# Nanobody substitutions against a Tessaracoccus response regulator domain

The target was a response regulatory domain-containing protein from Tessaracoccus, and the sequence used may represent just one of its domains.

Target sequence: MSPTVLVVEDDADVRSLIAFALGLDESWRVLTADSVAAALTVLESDGDVDIVLTDGQLGDGTSETVRAAAAPRPVVLLSAWADGPSANRVPETGYAVRIAKPFDPMTLSAALSSALAARSQHPDGE

The binder was a 116-residue nanobody (VHH), numbered here sequentially along the chain rather than by an antibody convention.

Starting nanobody: EVQLVESGGGQVETGGSLRLSCQASGSISSIRFIAWFRQRPGKEREFVATILSSSGSTTYGSSVKGRFTISRDNAKSTVYLQMNSLKPEDTAVYYCYAESRSGQSWGQGTQVTVSS

This is the structural model for those sequences.
């Protein structure tokens, strides 16, 4: 059974490319959301989400809200470029990995798989 | 609802160049991205290049980066793949792919053969 990723991205072209790349060869079951609100709805209603890939800035908020709702699932941050250090913004800590834009879409599956493998430290691994 | 026609394939010597074309028709305003894929003999289909409709941003597979360039001419509804410094391992059937709001479309493919 392929693991399930929720892709949270407000740019429709980028969201479509990510969903296509992750759906290639059936490595992933891909769910999508175009906003923080849509992502929260999916997380609340779909207990099978294993990992989240989210843009840092979304039209209705930031990845921080998505990360809080996704816990303890690993969250991968997709961002245009590292903002300067900020204790109360989209920090690098708390995310399994960060992927800078522009990105090679063929590398996403490996990054997500690595993040999932690392989650063995979480409680649902018993 | 999007139809794609590839052209420009053929035979070329190692080190040569070819330009492939992918002309789109139908519901082209709904296209989110156009991509090129290829299938080498005995291999699985592999990603070559893509161009996003709104931003025009491009990305490339690692085996072709620096040698191939994807571009577009919106007036002709055509996406191009300029292939330079061709190698025998670039021999493949090249397919154009479109992802759109109305679905997914593949072209029928065009053969590229690179001889020593």
């Amino acid at each position: 059974m392929s693991p399930t990723v929720l892709v949270v991205e407000d740019d429709a072209d980028v969201r479509s490319l990510i969903a296509f790349a992750l759906g290639l060869d059936e490595s992933w079951r891909v769910l999508t959301a175009d906003s923080v609100a849509a992502a929260l709805t999916v997380l609340e209603s779909d207990g099978d989400v294993d990992i989240v890939l989210t843009d840092g800035q979304l039209g209705d908020g930031t990845s921080e809200t998505v990360r809080a709702a996704a816990a303890p699932r690993p969250v991968v941050l997709l961002s245009a470029w590292a903002d300067g250090p900020s204790a109360n913004r989209v920090p690098e800590t708390g995310y399994a990995v960060r992927i800078a834009k522009p990105f090679d879409p063929m590398t996403l599956s490996a990054a997500l798989s690595s993040a999932l493998a690392a989650r063995s430290q979480h409680p649902d691994g018993e | 609802e999007v139809q794609l026609v590839e052209s420009g394939g053929g035979q070329v010597e190692t080190g040569g160049s070819l330009r492939l074309s992918c002309q789109a028709s139908g519901s082209i305003s709904s296209i989110r991205f156009i991509a090129w894929f290829r299938q080498r003999p005995g291999k699985e289909r592999e990603f070559v290049a893509t161009i996003l409709s709104s931003s025009g941003s491009t990305t490339y597979g690692s085996s072709v980066k620096g040698r191939f360039t994807i571009s577009r001419d919106n007036a002709k509804s055509t996406v191009y793949l300029q292939m330079n410094s061709l190698k025998p391992e670039d021999t493949a059937v090249y397919y154009c792919y479109a992802e759109s709001r109305s679905g997914q479309s593949w072209g029928q493919g065009t053969q590229v053969t690179v001889s020593s």

The site had two parts. A helical stretch of the target presented A12, D13, V14, S16, L17 and F20, running from a polar end to a hydrophobic patch. Nearby, a target loop from K101 to D104 led into helical P105 and M106.

In the starting complex, the nanobody met the first stretch with R32 and F33 of CDR1, T50, L52 and S54 of CDR2, Y97 of CDR3 and framework F37. Its F47 and T59 faced the region around target P105.

Every complex described here was modeled, and every binding outcome is a prediction from those models, not a measurement. A script chose the substitutions, and each candidate was compared with the baseline, the best design up to that point.

## CDR1 and CDR2 around target D13

The first candidate carried R32N in CDR1. The nanobody's arginine had lain against target A12, D13 and S16, with a hydrogen bond to S16. This candidate was a poorer predicted binder than the starting design. It could not be placed reliably on the target, so its contacts were unknown. Asparagine can form hydrogen bonds but is much shorter, and it may have covered too little of this surface.

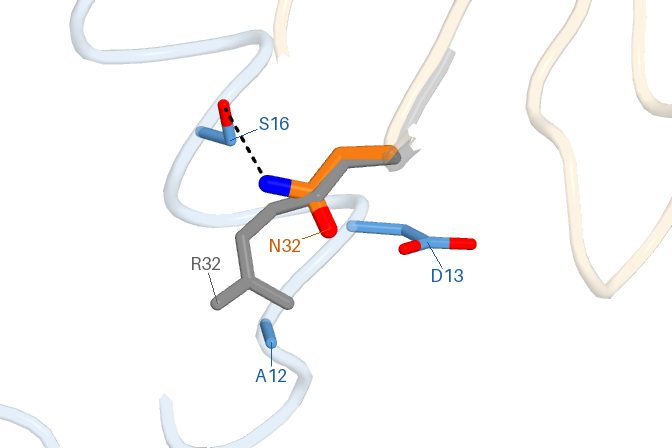
R32N beside target A12, D13 and S16, with the old side chain in gray, the new one in orange and the target's residues in blue. The close-ups each come from a single predicted structure, whose polar contacts are dashed; only those that persist from model to model count as bonds in the text.

S53Y replaced a small CDR2 serine that only grazed target D13. The result was a poorer predicted binder, again without a dependable binding geometry. Neighboring S54 of the nanobody hydrogen-bonded to target D13 through both backbone and side chain, and a bulky ring next door could have disturbed that arrangement.

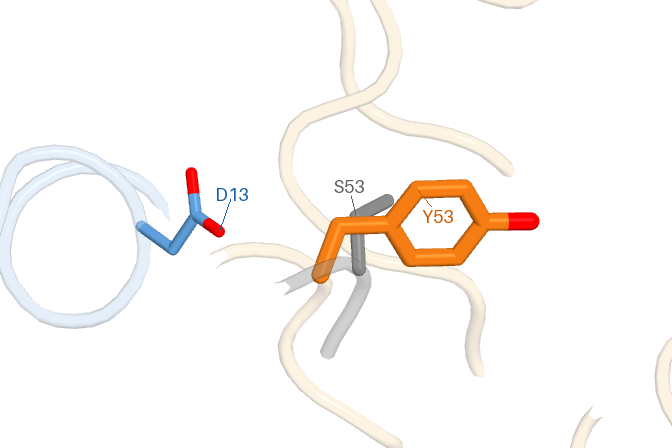
S53Y shown with target D13.

R32L put an aliphatic side chain in place of the arginine that contacted target A12, D13 and S16. It was a poorer predicted binder, and the starting design remained the baseline. The modeled placement was uncertain. With both a polar and a nonpolar medium-sized residue falling short, side-chain size or shape seemed a likelier explanation than polarity alone.

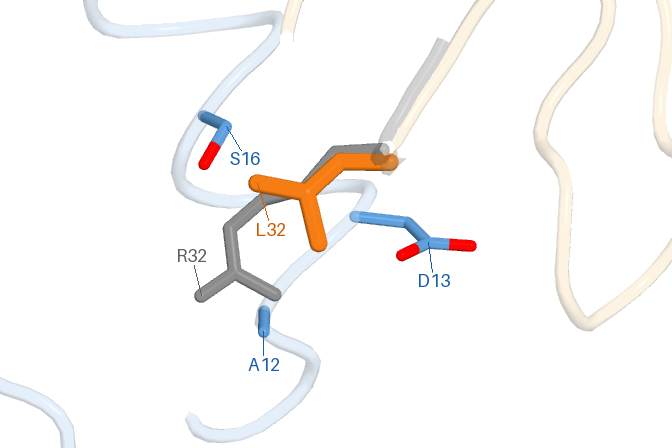
R32L next to target A12, D13 and S16.

## CDR3 at target F20

Y97V shrank a CDR3 residue whose ring had rested against target F20. This candidate was a better predicted binder and became the baseline. V97 still contacted target F20, and the nanobody's Q104 and W106 now joined it there, although R32 lost its hydrogen bond to target S16. The tyrosine may have been holding its neighbors away from the target's ring. Valine probably kept a hydrophobic contact while letting them close in.

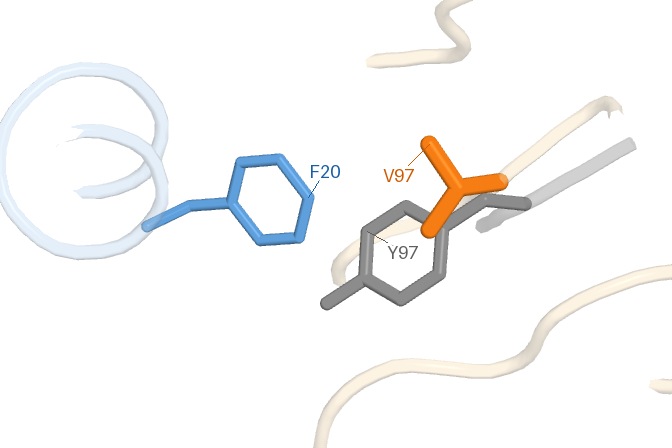
Y97V shown with target F20.

## CDR2 at the target loop

In the Y97V baseline, T59 of CDR2 made only glancing contact with target P102, F103, D104 and P105. Substituting it, as T59H, gave a poorer predicted binder. The histidine did settle against target L17, P102 and F103, and it hydrogen-bonded to the backbone of F103. Elsewhere, nanobody R45 formed a salt bridge with target D25, and the backbone of nanobody S62 bonded to target D104.

There were costs as well. Nanobody E44 came close to the like charge of target D25, R32 left target A12, F47 left target D104, and S53 lost the backbone hydrogen bond it made to target D13 in the baseline. The pattern suggested that the whole nanobody had shifted, giving up more than it gained.

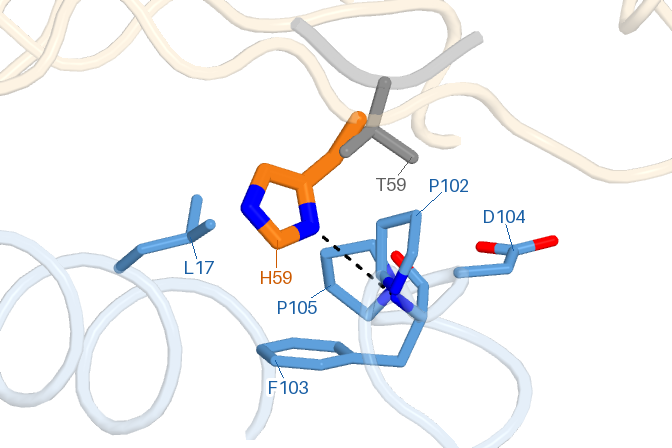
T59H among target L17, P102, F103, D104 and P105.

## CDR1 along the target helix

I28T changed a CDR1 residue that had no consistent contact with the target. The candidate was about as good a predicted binder as the baseline and was not carried forward. Threonine made no lasting contact either, which fit a position lying outside the interface.

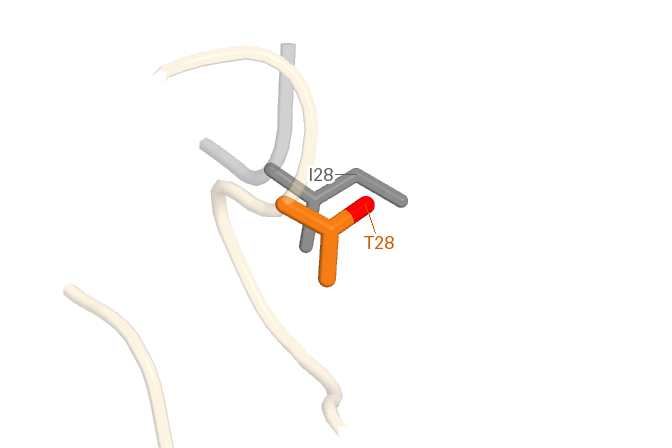
I28T, with no target residue near enough to be drawn.

Nanobody F33 lay across target S16, L17 and F20, and F33Q exchanged its ring for a polar amide. This was a much poorer predicted binder, for which no trustworthy complex emerged. Glutamine would be expected to suit the leucine and phenylalanine of this patch badly, since burying an amide without hydrogen-bond partners is costly.

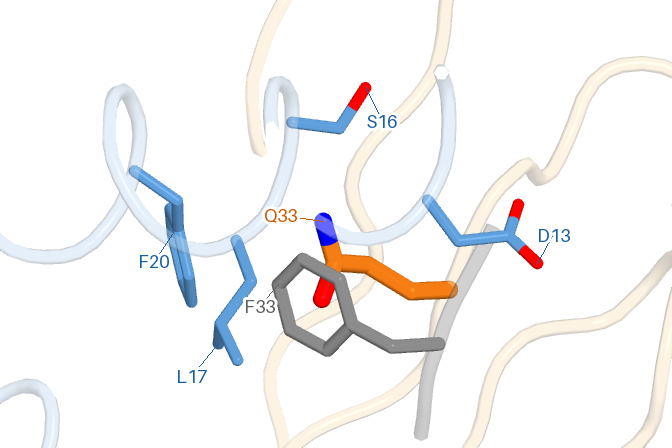
F33Q with target D13, S16, L17 and F20.

F33L kept a hydrophobic side chain at the position facing target S16, L17 and F20. It too proved a much poorer predicted binder, and its position on the target was unresolved. Hydrophobicity alone was apparently insufficient. The shorter, branched leucine probably could not reproduce the broad face of a phenyl ring.

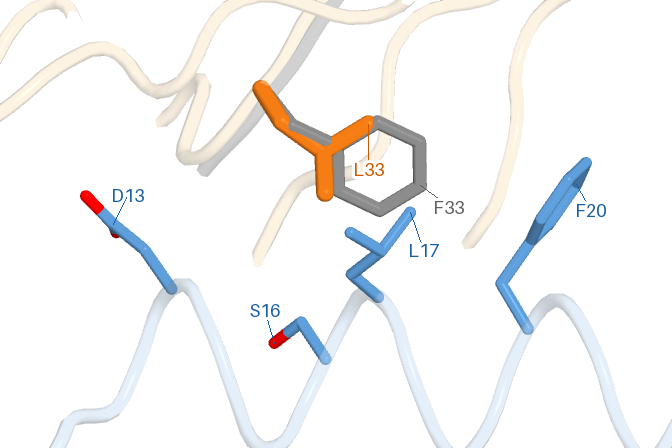
F33L laid onto the baseline's pose, with target D13, S16, L17 and F20.

F33Y added just a hydroxyl to the ring that met target S16, L17 and F20. A much poorer predicted binder resulted. With no reliable placement to inspect, the cause could only be inferred. The hydroxyl may have lacked either room or a polar partner, which would imply a close fit around the original ring.

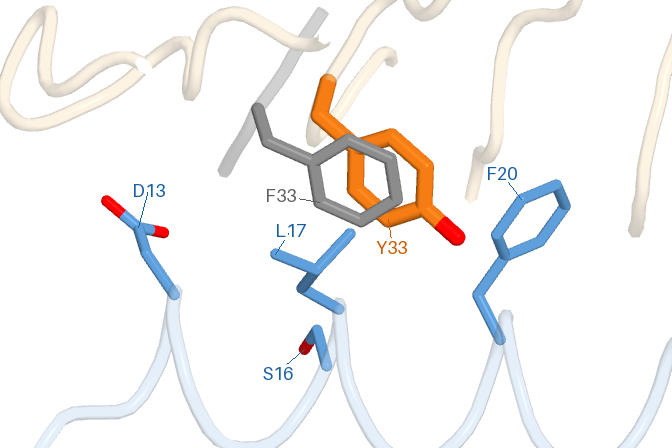
F33Y beside target D13, S16, L17 and F20.

F33M offered the same target residues, S16, L17 and F20, a flexible nonpolar chain instead of the ring. The candidate was a much poorer predicted binder, so Y97V alone remained the baseline. Its docking was also uncertain. Methionine often adapts to hydrophobic surfaces, but here it presumably could not replace a rigid, flat side chain.

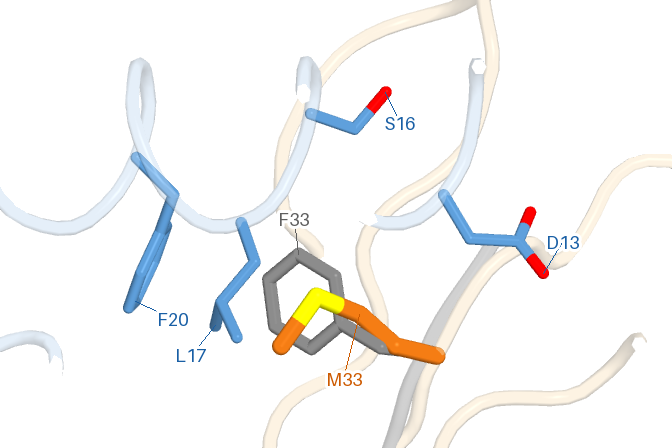
F33M superimposed on the baseline's pose, near target D13, S16, L17 and F20.

## CDR2 and CDR3 across both parts of the site

T59W placed a large aromatic residue where the nanobody's threonine had skimmed target P102 through P105. It was a better predicted binder and was carried forward, making the baseline T59W+Y97V. The tryptophan lay against target V14 and L17 in the helix and K101, P102 and F103 in the loop. Its indole appeared broad enough to span the two parts of the site. Histidine had reached some of these residues, but it was smaller and more polar, and it had not extended to target V14 or K101.

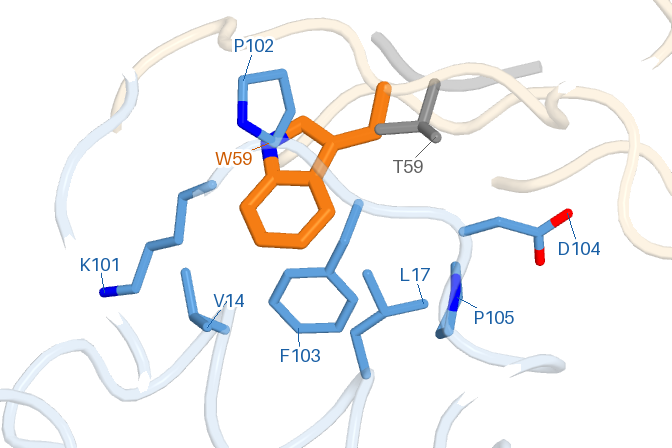
T59W among target V14, L17 and the stretch from K101 to P105.

E99D shortened an acidic CDR3 side chain that lightly brushed target S16 and F20. Against the new baseline, it was a poorer predicted binder. D99 kept only a faint contact with target S16. Nanobody R32 regained its hydrogen bond to that serine and the S62 backbone bonded to target D104, but F37 lost target M106 and W59 lost target K101. Because the charge was unchanged, the shorter reach may have altered how the nanobody sat, with the added hydrogen bonds failing to offset the lost packing.

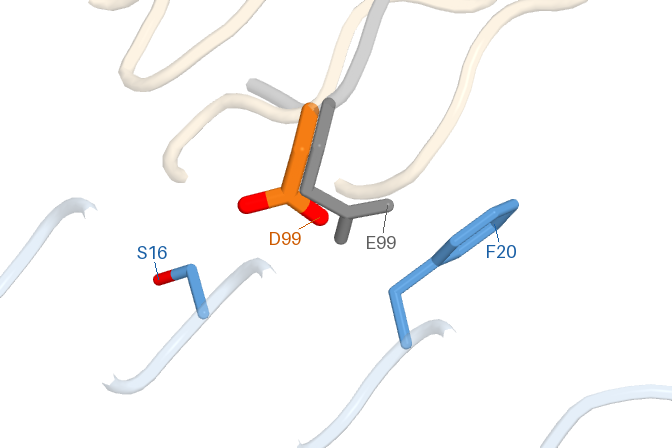
E99D shown with target S16 and F20.

W59I substituted a branched aliphatic residue for the tryptophan that contacted target V14, L17, K101, P102 and F103. This made a much poorer predicted binder. Isoleucine retained only target F103. Nanobody F47 also lost target D104, while the S62 backbone gained a hydrogen bond to it. The result supported the idea that position 59 benefited from the size and flatness of an indole, beyond simple hydrophobicity.

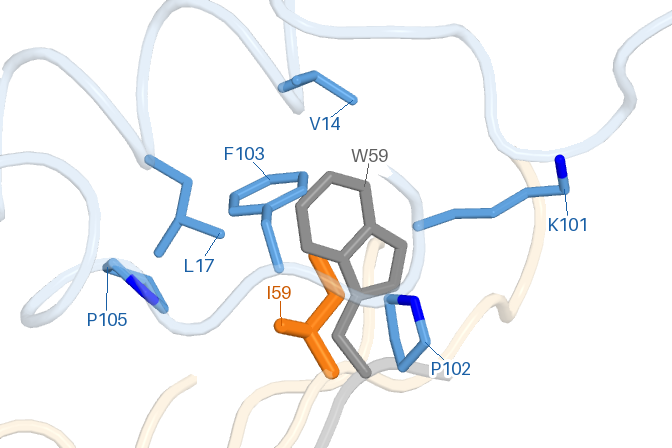
W59I with target V14, L17, K101, P102, F103 and P105.

T58D introduced a negative charge at the adjacent CDR2 position, where threonine had only marginal contact with target P102. The candidate was a poorer predicted binder. D58 had no persistent target contact, nanobody R32 moved off target D13, and the bond from the S62 backbone to target D104 appeared again. These contacts did not clearly explain the decline. Threonine favors extended backbone conformations more than aspartate does, so it may have been helping to position W59.

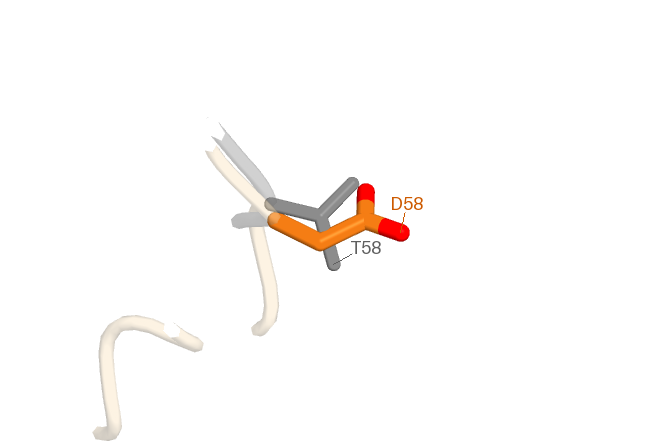
T58D, with no target residue close enough to appear.

## CDR1 and CDR2 on either side of the interface

F33Q was tested again, now on the T59W+Y97V baseline, where the phenylalanine still covered target S16, L17 and F20. Once more it was a much poorer predicted binder with no credible placement. The added contacts from W59 evidently could not compensate for removing this ring.

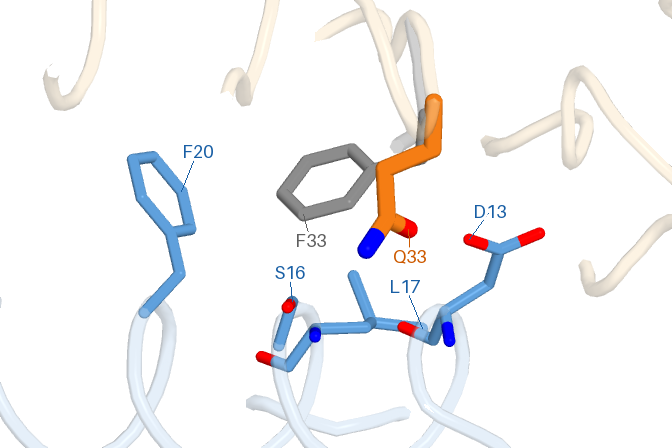
F33Q overlaid on the baseline's pose, with target D13, S16, L17 and F20.

T58G removed the CDR2 side chain that just reached target P102. The outcome was a much poorer predicted binder. Glycine made no consistent target contact. Nanobody S54 gained a hydrogen bond to target D11 and the S62 backbone gained one to target D104, while R32 lost target D13 and F47 lost target D104. The tiny direct contact of T58 could hardly explain so large a drop. As with aspartate, a structural effect seemed plausible, with flexible glycine loosening the backbone beside W59 still further.

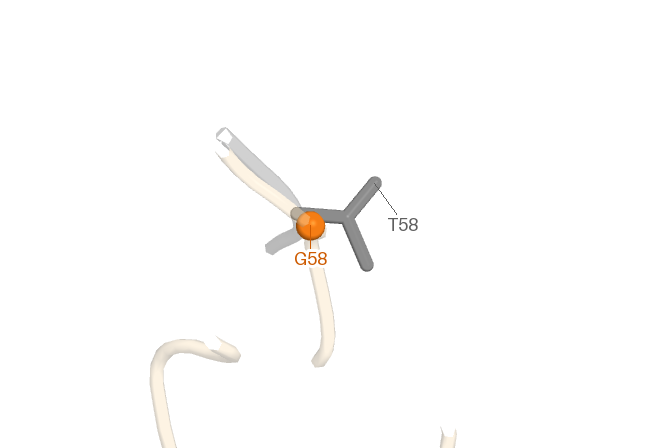
T58G, with no target residue within drawing distance.

R32Y put an aromatic ring in place of the CDR1 arginine, which in this baseline lay against target A12, D13 and S16 without its original hydrogen bond. The candidate was a better predicted binder, and the baseline became R32Y+T59W+Y97V. Y32 contacted the same target residues, so the contacts alone did not account for the gain. Tyrosine may have covered the helix as arginine did, with less flexibility to lose on binding. This fit the idea that asparagine and leucine were too small, although they had been tested on the starting design.

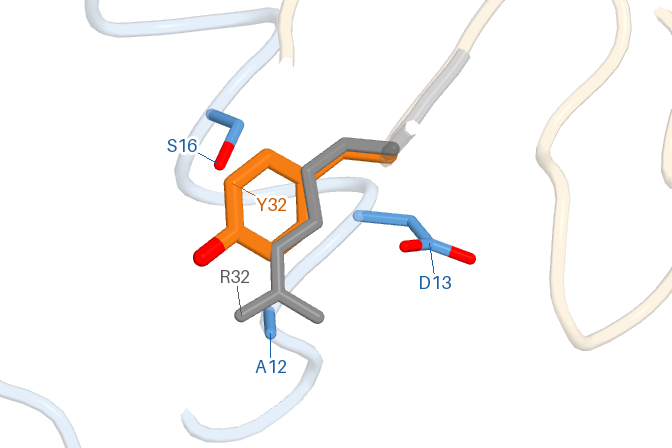
R32Y against target A12, D13 and S16.

F33R brought a positive charge to the nanobody position whose ring sat over target S16, L17 and F20. It was a much poorer predicted binder, and the baseline was retained. No well-defined complex was obtained. Target D13 was nearby, but any attraction to it was probably outweighed by losing the ring and placing a charge against a largely nonpolar patch.

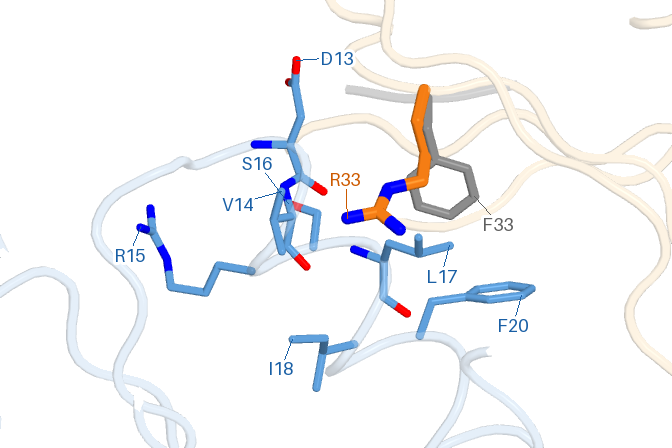
F33R laid onto the baseline's pose, with target D13 through I18 and F20.

## The whole interface

The best design overall was R32Y+T59W+Y97V. It was a much better predicted binder than the starting nanobody, and its interface was modeled with confidence.

Final nanobody: EVQLVESGGGQVETGGSLRLSCQASGSISSIYFIAWFRQRPGKEREFVATILSSSGSTWYGSSVKGRFTISRDNAKSTVYLQMNSLKPEDTAVYYCVAESRSGQSWGQGTQVTVSS

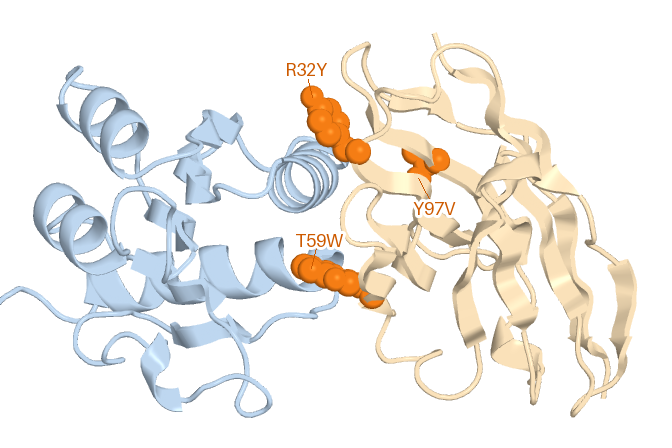
The final complex, with the target in pale blue, the nanobody in pale orange and the side chains that differ from the start as orange spheres.

## What this target wants from a binder

The predictions favored aromatic side chains at three nanobody positions. Position 33 was the strictest, with phenylalanine over target S16, L17 and F20 far ahead of every replacement tried, even tyrosine. Position 59 did best with tryptophan, which linked target V14 and L17 to the K101–F103 loop. Position 32 did best with tyrosine along target A12, D13 and S16, and needed no positive charge.

At target F20, the models preferred a compact valine at nanobody position 97, with F33, F37, Q104 and W106 sharing the ring. The final nanobody also set F37 against target L24 and M106, F47 against target D104 through M106, and T50 against target L17, though these positions were never varied. Target D13 provided the polar anchor, contacting nanobody L52 and hydrogen-bonding to S53 and S54.

The predictions argued against replacing nanobody F33, using smaller residues at 32 or 59, putting a bulky ring at 53, or shortening E99. They also favored keeping T58 despite its minimal contact. Extra polar contacts were a poor guide, since the hydrogen bond from nanobody S62 to target D104 was gained only by poorer predicted binders. The favored design combined close, well-shaped packing across the helix and loop with intact hydrogen bonds to target D13.